Our target is a YbaB/EbfC family nucleoid-associated protein from Micromonosporaceae.

Here is its sequence: MSINQEQLNHLRQQALALQAEVANVQEAMNATEVTGVAADGQVTVTMTAAGEFLSVHLDPNVLEDNPADEVEALILAALRDATAQLKDHAAQRTGAISSVLDRLRAS

And here is our starting design, a 75-residue minibinder: NEEEEEEDDEEELELIEEIIEEFESMEEELESLLSKLKSKGGGFVPYDKPKLFKEVLEQLKAFKKFLKKYKRENQ

Predicted complex (target, then binder):
């Protein structure tokens, strides 16, 4: 026996853990939608975890009550809220992947 | 060691082959993920860490290359 059996089992366990985390990312990209909000929900933007923009909705009062530059700022705020939510989800998933990768490199 | 007995070497080589197959499956999933990130790019990419995913892929390929070399040298 030239290779340590314990080392082989360790590599297998780490491969399975990494596979699970990659699968979690792919599932999130396929299924996750978020809604970013501004102006107490009067402006919303919906997008996917894959970065696909789905819709923008403006309450009619937003256009009536605000000049164009304020409406533009509200849309941008809703976009930033949506992307912040997605960044938080992605950071959790990539952090898990990074942890497994670090264990593989330390082996 | 490369000069170990064939019975023990056969079990070891079967285990190594299973690990290689697991790494190949992960490589396919990672390449699919990287492809999805490229096709969905437009200005915002929530998984904006392509370097991390590429590093994972490179590490898996390095381990697989090592295991394949070991398998060839031990039959």
């Amino acid at each position: 026996m030239s290779i340590n059996q314990e080392q082989l089992n360790h590599l297998r366990q780490q491969a399975l853990a990494l596979q699970a985390e990659v699968a979690n990312v792919q599932e999130a990209m396929n299924a996750t939608e978020v809604t970013g909000v501004a102006a107490d929900g009067q402006v919303t933007v919906t997008m996917t975890a894959a970065g696909e923009f789905l819709s923008v909705h403006l309450d009619p009062n937003v256009l009536e009550d605000n000049p164009a530059d304020e409406v533009e700022a509200l849309i941008l705020a809703a976009l930033r809220d949506a992307t912040a939510q997605l960044k938080d989800h992605a950071a959790q998933r990539t952090g898990a992947i990074s942890s497994v990768l670090d264990r593989l490199r330390a082996s | 060691n490369e000069e170990e007995e064939e019975e023990d070497d056969e079990e070891e080589l079967e285990l190594i082959e299973e690990i290689i197959e697991e790494f190949e499956s992960m490589e396919e999933e990672l390449e699919s993920l990287l492809s999805k990130l490229k096709s969905k790019g437009g200005g915002f990419v929530p998984y904006d860490k392509p370097k991390l995913f590429k590093e994972v892929l490179e590490q898996l390929k390095a381990f697989k290359k090592f295991l394949k070399k070991y398998k060839r040298e031990n039959q």

Every structure and binding effect we discuss is computed rather than measured, and may be mistaken.

The binder is two helices joined by a loop. Its first helix follows the target from Ile3 to Asn30, forming salt bridges with target Arg12 along the way. The loop sets Phe44 and Tyr47 into largely hydrophobic patches, and the second helix lies across target residues Thr94 to Arg105, then returns to the target's N-terminus. We compare each candidate with the best design so far, which we call the template.

## Candidate 1

We begin with Asp8Tyr/Ile19His. In the binder's first helix, Asp8 has no lasting contact, while Ile19 rests against target Leu8 and Arg12. Predicted binding is reduced, and the candidate cannot be placed reliably. A polar imidazole may be a poor partner for leucine and the hydrocarbon stem of arginine.

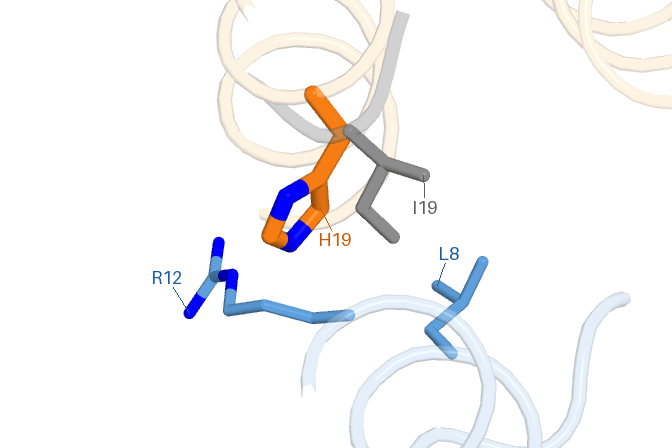
Ile19His overlaid on the template's pose, with the old side chain gray, the new one orange, and target Leu8 and Arg12 blue. Throughout, dashed lines are the polar contacts of just the one model drawn; the discussion ignores those that don't recur across predictions.

## Candidate 2

Glu2Lys/Phe53Ile changes a glutamate outside the interface and a second-helix ring that touches target Thr94 and Ile97. The pair is predicted to be harmful. No dependable binding arrangement emerges, perhaps because isoleucine cannot fill the space left by the ring.

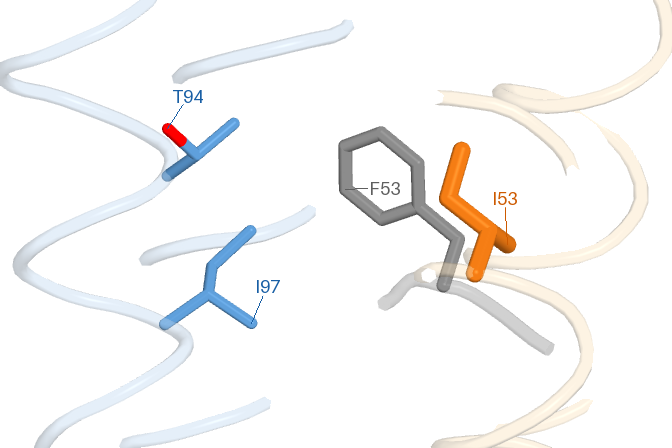
Phe53Ile superimposed on the template's pose, beside target Thr94 and Ile97.

## Candidate 3

Now take Phe44Thr/Leu52Thr. The loop's Phe44 nestles among target Met47, Thr83, Leu86 and Lys87, and second-helix Leu52 meets target Thr94, Ile97 and Ser98. The predicted effect is negative, with the binder's position uncertain. Small, polar threonines probably leave both patches poorly covered.

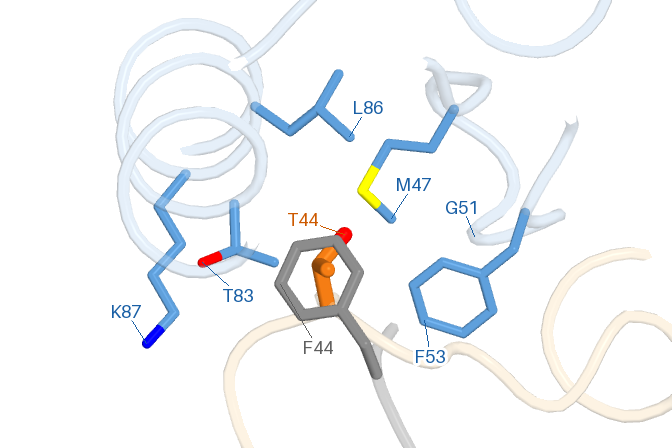
Phe44Thr overlaid on the template's pose, among target Met47, Thr83, Leu86 and Lys87.

## Candidate 4

Glu4Gln/Ile19Val alters a first-helix glutamate with no stable partner and shortens the isoleucine facing target Leu8 and Arg12. Predicted binding is essentially unchanged, so we keep the template. Valine reaches both residues, suggesting that one carbon is dispensable here, although binder Tyr47 loses touch with target Arg93.

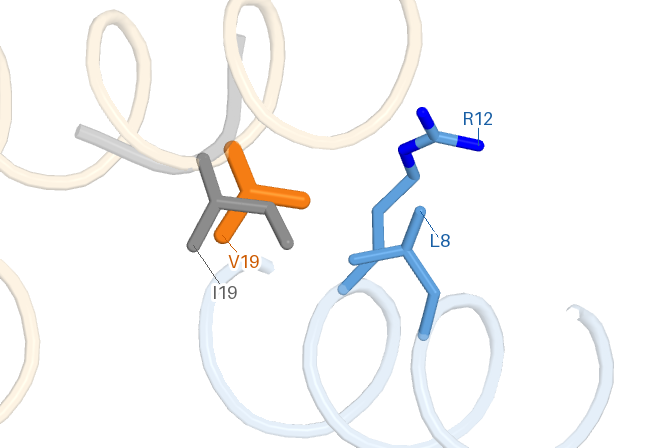
Ile19Val beside target Leu8 and Arg12.

## Candidate 5

Both mutations in Leu52Ser/Phe63Tyr fall on the second helix, where Leu52 covers target Thr94, Ile97 and Ser98, and Phe63 contacts target Leu11 and Leu104. Together they are predicted to be harmful. The modelled complex is unreliable; serine may give up packing, and tyrosine may push a hydroxyl between leucines.

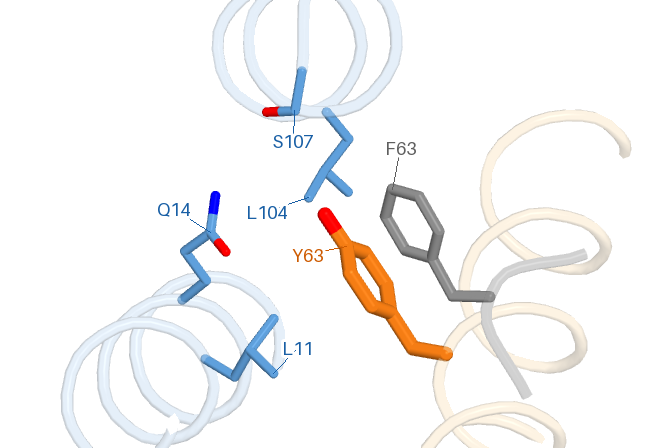
Phe63Tyr with target Leu11, Gln14, Leu104 and Ser107.

## Candidate 6

Next comes Glu29Asp/Tyr47Leu. First-helix Glu29 has a backbone hydrogen bond to target Gln26, and the loop's Tyr47 spans target Val25, Met29, Ala90 and Arg93. Predicted binding is reduced, with no clear placement. Leucine plausibly lacks the reach to bridge two target helices as the ring does.

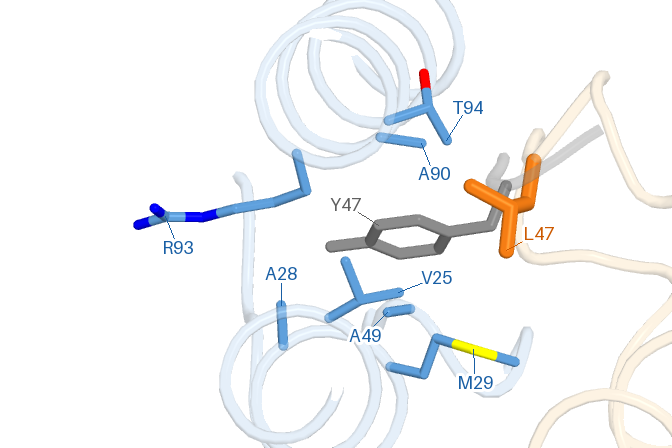
Tyr47Leu among target Val25, Met29, Ala90 and Arg93.

## Candidate 7

Lys36Asp/Phe44His replaces a first-helix lysine that hydrogen-bonds to target Asn30, along with the loop ring beside target Met47 and Leu86. The predicted effect is negative. We have no trustworthy complex to inspect, but aspartate may be too short for that bond, and histidine too polar for that patch.

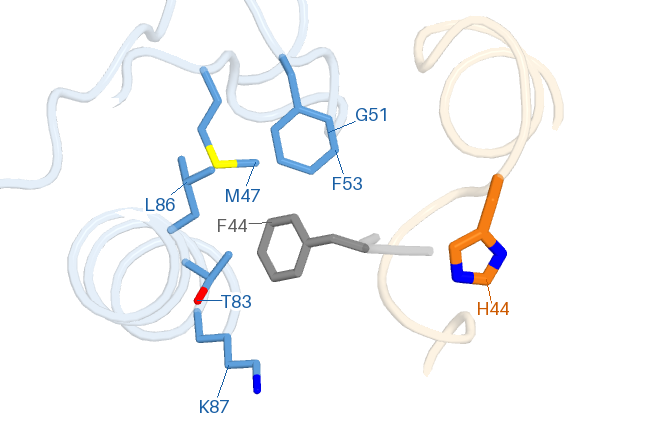
Phe44His laid over the template's pose, near target Met47, Thr83, Leu86 and Lys87.

## Candidate 8

Tyr47Gln/Lys49Phe shifts an aromatic ring along the loop. In the template, Tyr47 touches target Val25, Met29, Ala90 and Arg93, while Lys49 leans on target Thr94. This exchange is predicted to be harmful, and the binding geometry is unresolved. A ring at position 49 apparently cannot stand in for one at 47.

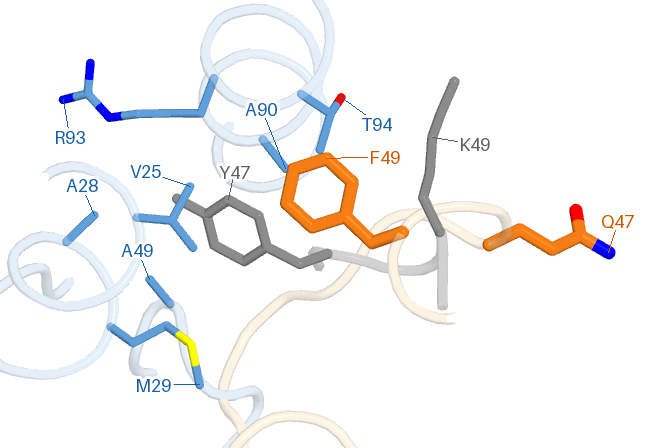
Tyr47Gln/Lys49Phe overlaid on the template's pose, with target Val25, Met29, Ala90, Arg93 and Thr94.

## Candidate 9

Leu15Glu/Met26Ile takes us to the first helix, where Leu15 touches target Leu8, and Met26 lies against target Ala15, Leu18 and Gln19. Predicted binding is greatly improved, and both mutations enter the template.

Binder Glu15 now hydrogen-bonds to target Gln5, while Ile26 keeps methionine's partners. Elsewhere, binder Gln59 gains contact with target Arg105, and binder Phe53 loses target Ile97. The new hydrogen bond could explain the gain, as could a less flexible side chain at 26; we cannot separate the two.

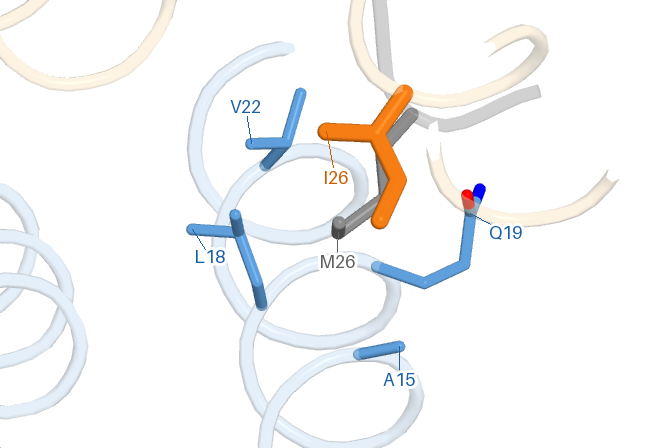
Met26Ile against target Ala15, Leu18, Gln19 and Val22.

## Candidate 10

In Leu30His/Tyr47Met, the first-helix leucine touching target Val22 changes along with the loop tyrosine, which in this template also reaches target Ala28. The predicted effect is strongly negative, and no convincing complex forms. Histidine probably suits the valine poorly, while methionine lacks tyrosine's broad, flat face.

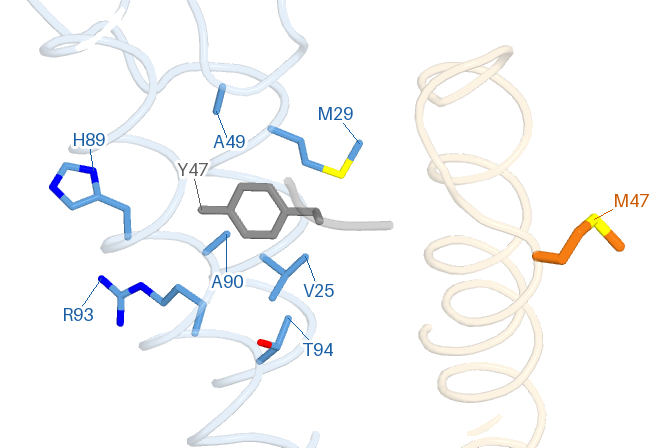
Tyr47Met superimposed on the template's pose, among target Val25, Met29, Ala90 and Arg93.

## Candidate 11

Consider Lys40Phe/Leu52Glu. Lys40, ending the first helix, only grazes target Met29 and Ala50, whereas binder Leu52 sits against target Thr94, Ile97 and Ser98. Predicted binding is sharply reduced, leaving the placement in doubt. Burying a carboxylate where leucine sat is a likely cost.

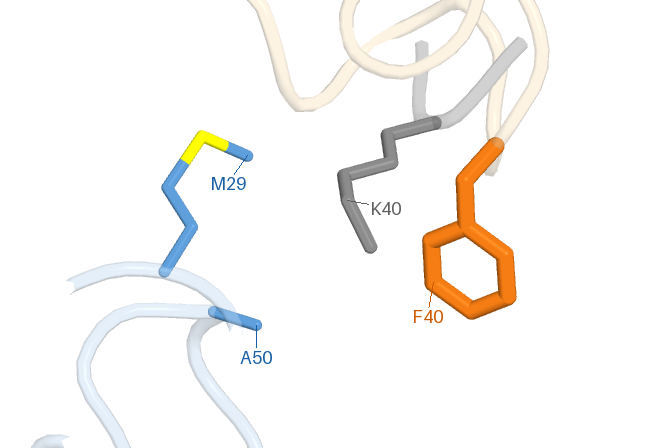
Lys40Phe overlaid on the template's pose, near target Met29 and Ala50.

## Candidate 12

Phe23Tyr/Phe66Tyr adds a hydroxyl to a ring on each helix. Binder Phe23 contacts target Ala15, and binder Phe66 meets target Met1 and Ile3. The combination is predicted to be very harmful. No reliable arrangement appears, possibly because these nonpolar surroundings offer a hydroxyl neither room nor a partner.

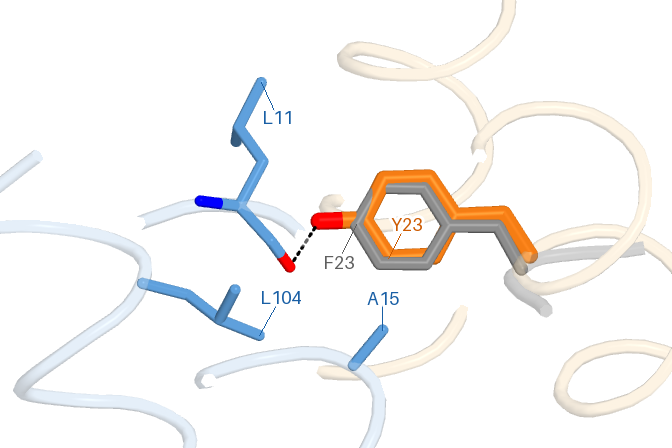
Phe23Tyr with target Leu11, Ala15 and Leu104.

## Candidate 13

With Glu12Arg/Gln59Thr, we change a first-helix glutamate that brushes target Ile3 and Leu8, and a second-helix glutamine lying against target Leu101 and Arg105. The pair is predicted to be helpful, and this candidate becomes the template.

The binder's new Arg12 hydrogen-bonds to the backbone of target Ile3 and lies along target Asn4 and Leu8. Binder Thr59 keeps target Leu101 and hydrogen-bonds to target Arg105. Each combines packing with a polar bond, so either may contribute.

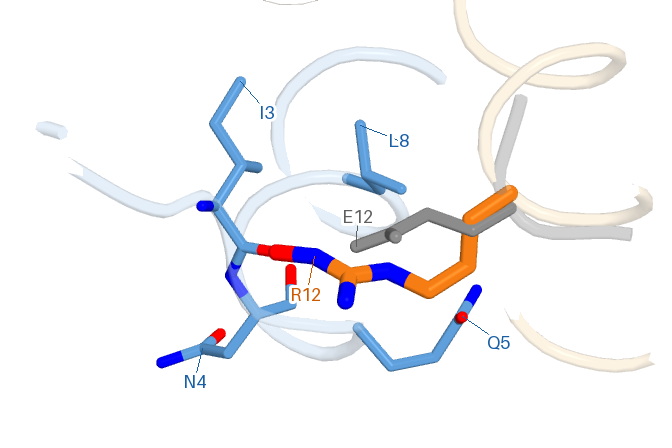
Glu12Arg beside target Ile3, Asn4, Gln5 and Leu8.

## Candidate 14

Leu33Arg/Gly43Ser involves a first-helix leucine surrounded by target Val25, Gln26 and Met29, and a loop glycine with no regular contact. Predicted binding is greatly reduced, without a credible placement. Arginine may bring charge into a hydrophobic seam, and serine may restrict the loop's turn.

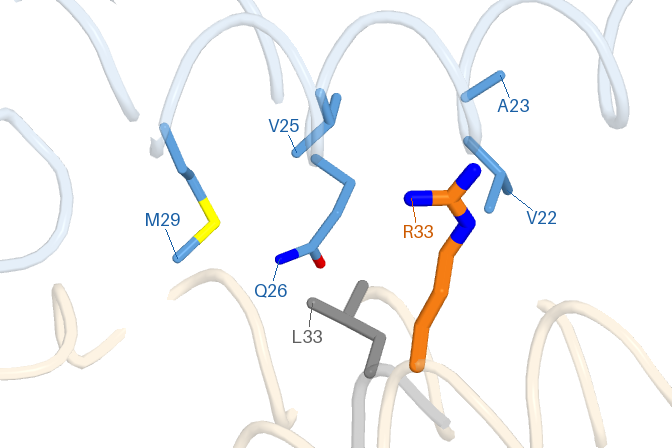
Leu33Arg near target Val22, Val25, Gln26 and Met29.

## Candidate 15

Val45Gly/Lys49Trp stays within the loop, where Val45 has no consistent target partner and Lys49 touches target Thr94. Here the predicted effect is strongly negative.

Tryptophan reaches target Val25, Ala90 and Arg93, and glycine skims target Ala49. Other contacts shift, with binder Leu33 losing target Val25 and binder Glu29 its bond to target Gln26. The bulky ring may crowd Tyr47's site while glycine loosens the loop.

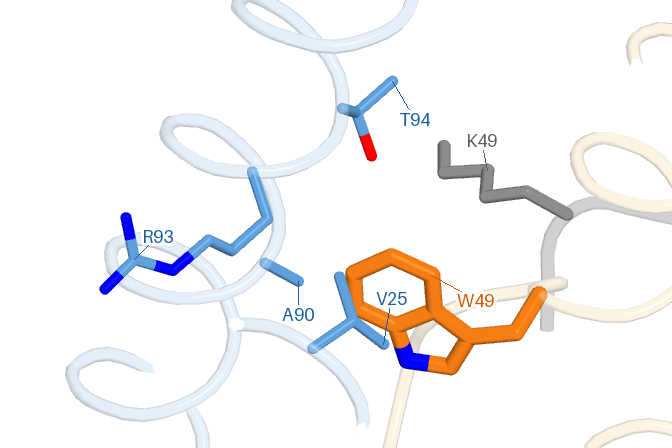
Lys49Trp among target Val25, Ala90, Arg93 and Thr94.

## Candidate 16

Arg12Leu/Lys49Trp replaces that same lysine on target Thr94, plus the binder arginine engaging target Ile3, Asn4 and Leu8. Predicted binding is reduced.

Leucine retains only target Leu8. Tryptophan packs broadly and hydrogen-bonds to target Thr94, yet binder Glu29 again loses its bond to target Gln26. New contacts in one place seem to come at a price in others.

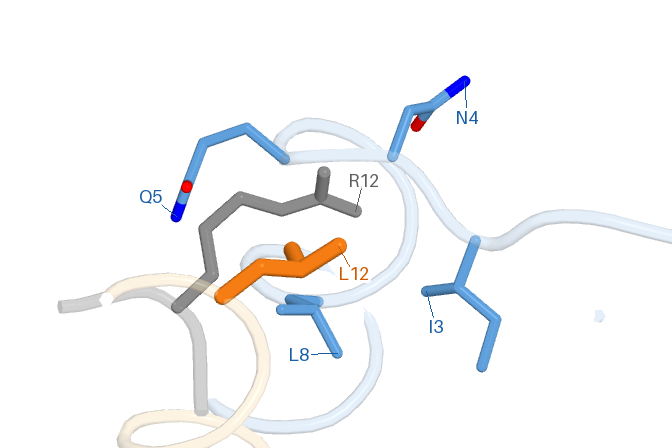
Arg12Leu with target Ile3, Asn4, Gln5 and Leu8.

## Candidate 17

In Leu37Met/Pro46Glu, the first-helix leucine starts in light contact with target Met29, and the loop proline rests on target Leu86. These mutations are predicted to be harmful. Methionine's contact stays marginal, glutamate finds no lasting partner, and some first-helix contacts disappear, although binder Phe53 gains others. Proline may be supplying loop shape as well as packing.

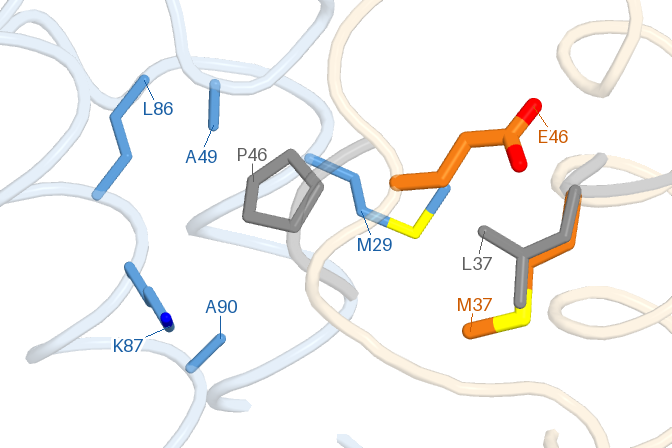
Leu37Met/Pro46Glu near target Met29, Ala49, Leu86, Lys87 and Ala90.

## Candidate 18

Glu15Ser/Ile19Met changes the first-helix glutamate bonded to target Gln5 and the isoleucine now touching target Leu11 and Arg12. The predicted effect is negative. Serine only brushes target Gln5 and Arg12, while methionine adds target Leu8. The lost hydrogen bond may outweigh that extra packing, or methionine's flexibility may carry its own cost.

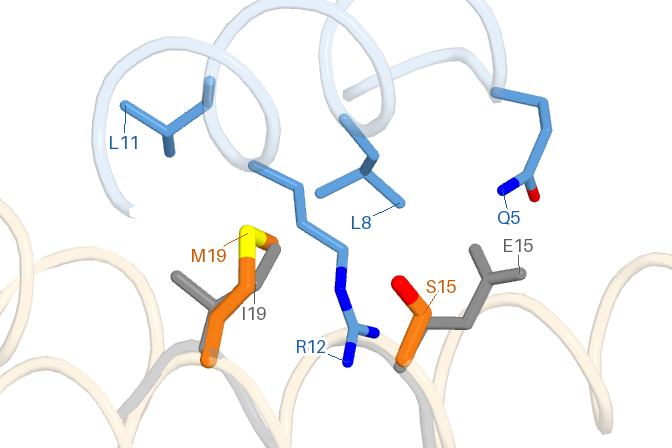
Glu15Ser/Ile19Met beside target Gln5, Leu8, Leu11 and Arg12.

## Candidate 19

Glu18Trp/Lys49Arg replaces a first-helix glutamate salt-bridged to target Arg12 and the loop lysine on target Thr94. The pair is predicted to be harmless, with no clear gain, so the template stays. Tryptophan lies against target Arg12 and Leu16, and the new arginine both touches and hydrogen-bonds to target Thr94. These contacts may offset the missing salt bridge.

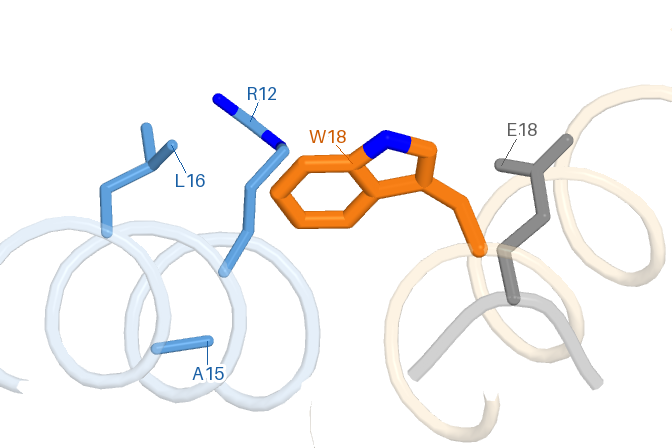
Glu18Trp with target Arg12, Ala15 and Leu16.

## What the predictions favor

Our best design is candidate 13, carrying Glu12Arg/Leu15Glu/Met26Ile/Gln59Thr, and its predicted binding is greatly improved over the start, with a confidently modelled interface.

Its sequence is: NEEEEEEDDEERLEEIEEIIEEFESIEEELESLLSKLKSKGGGFVPYDKPKLFKEVLETLKAFKKFLKKYKRENQ

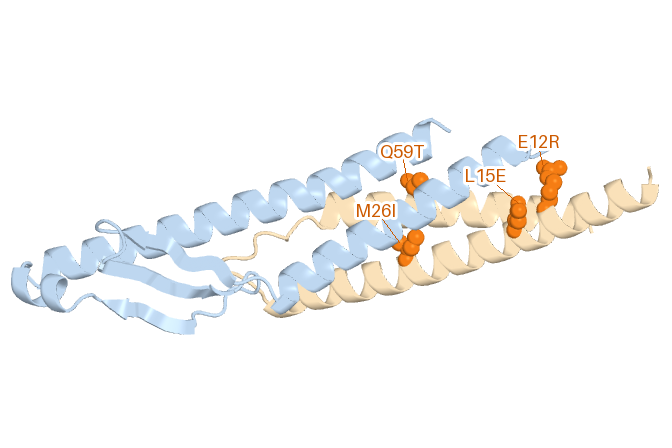
The final complex, with the target pale blue, the binder pale orange, and side chains that differ from the start as orange spheres.

So what does this target want? Because mutations come in pairs, our lessons about single positions are inferences. The predictions favor a continuous hydrophobic face on the binder: phenylalanines at 23, 44, 53, 63 and 66, leucines at 30, 33 and 52, isoleucine at 26, and isoleucine or valine at 19. In the loop, they favor keeping Val45, Pro46 and the Tyr47 ring that bridges two target helices, with slender lysine or arginine at 49.

Around that face, they favor polar side chains that reach specific partners: binder Arg12 for the target's Ile3 backbone, Glu15 for target Gln5, and Thr59 for target Arg105. Binder glutamates at 18, 22 and 55 pair with the target's arginines, though the one at 18 appears replaceable.

The predictions argue against putting charges or extra polar groups into the hydrophobic face, shrinking its aromatic residues, loosening the loop, or crowding it with a large ring at 49.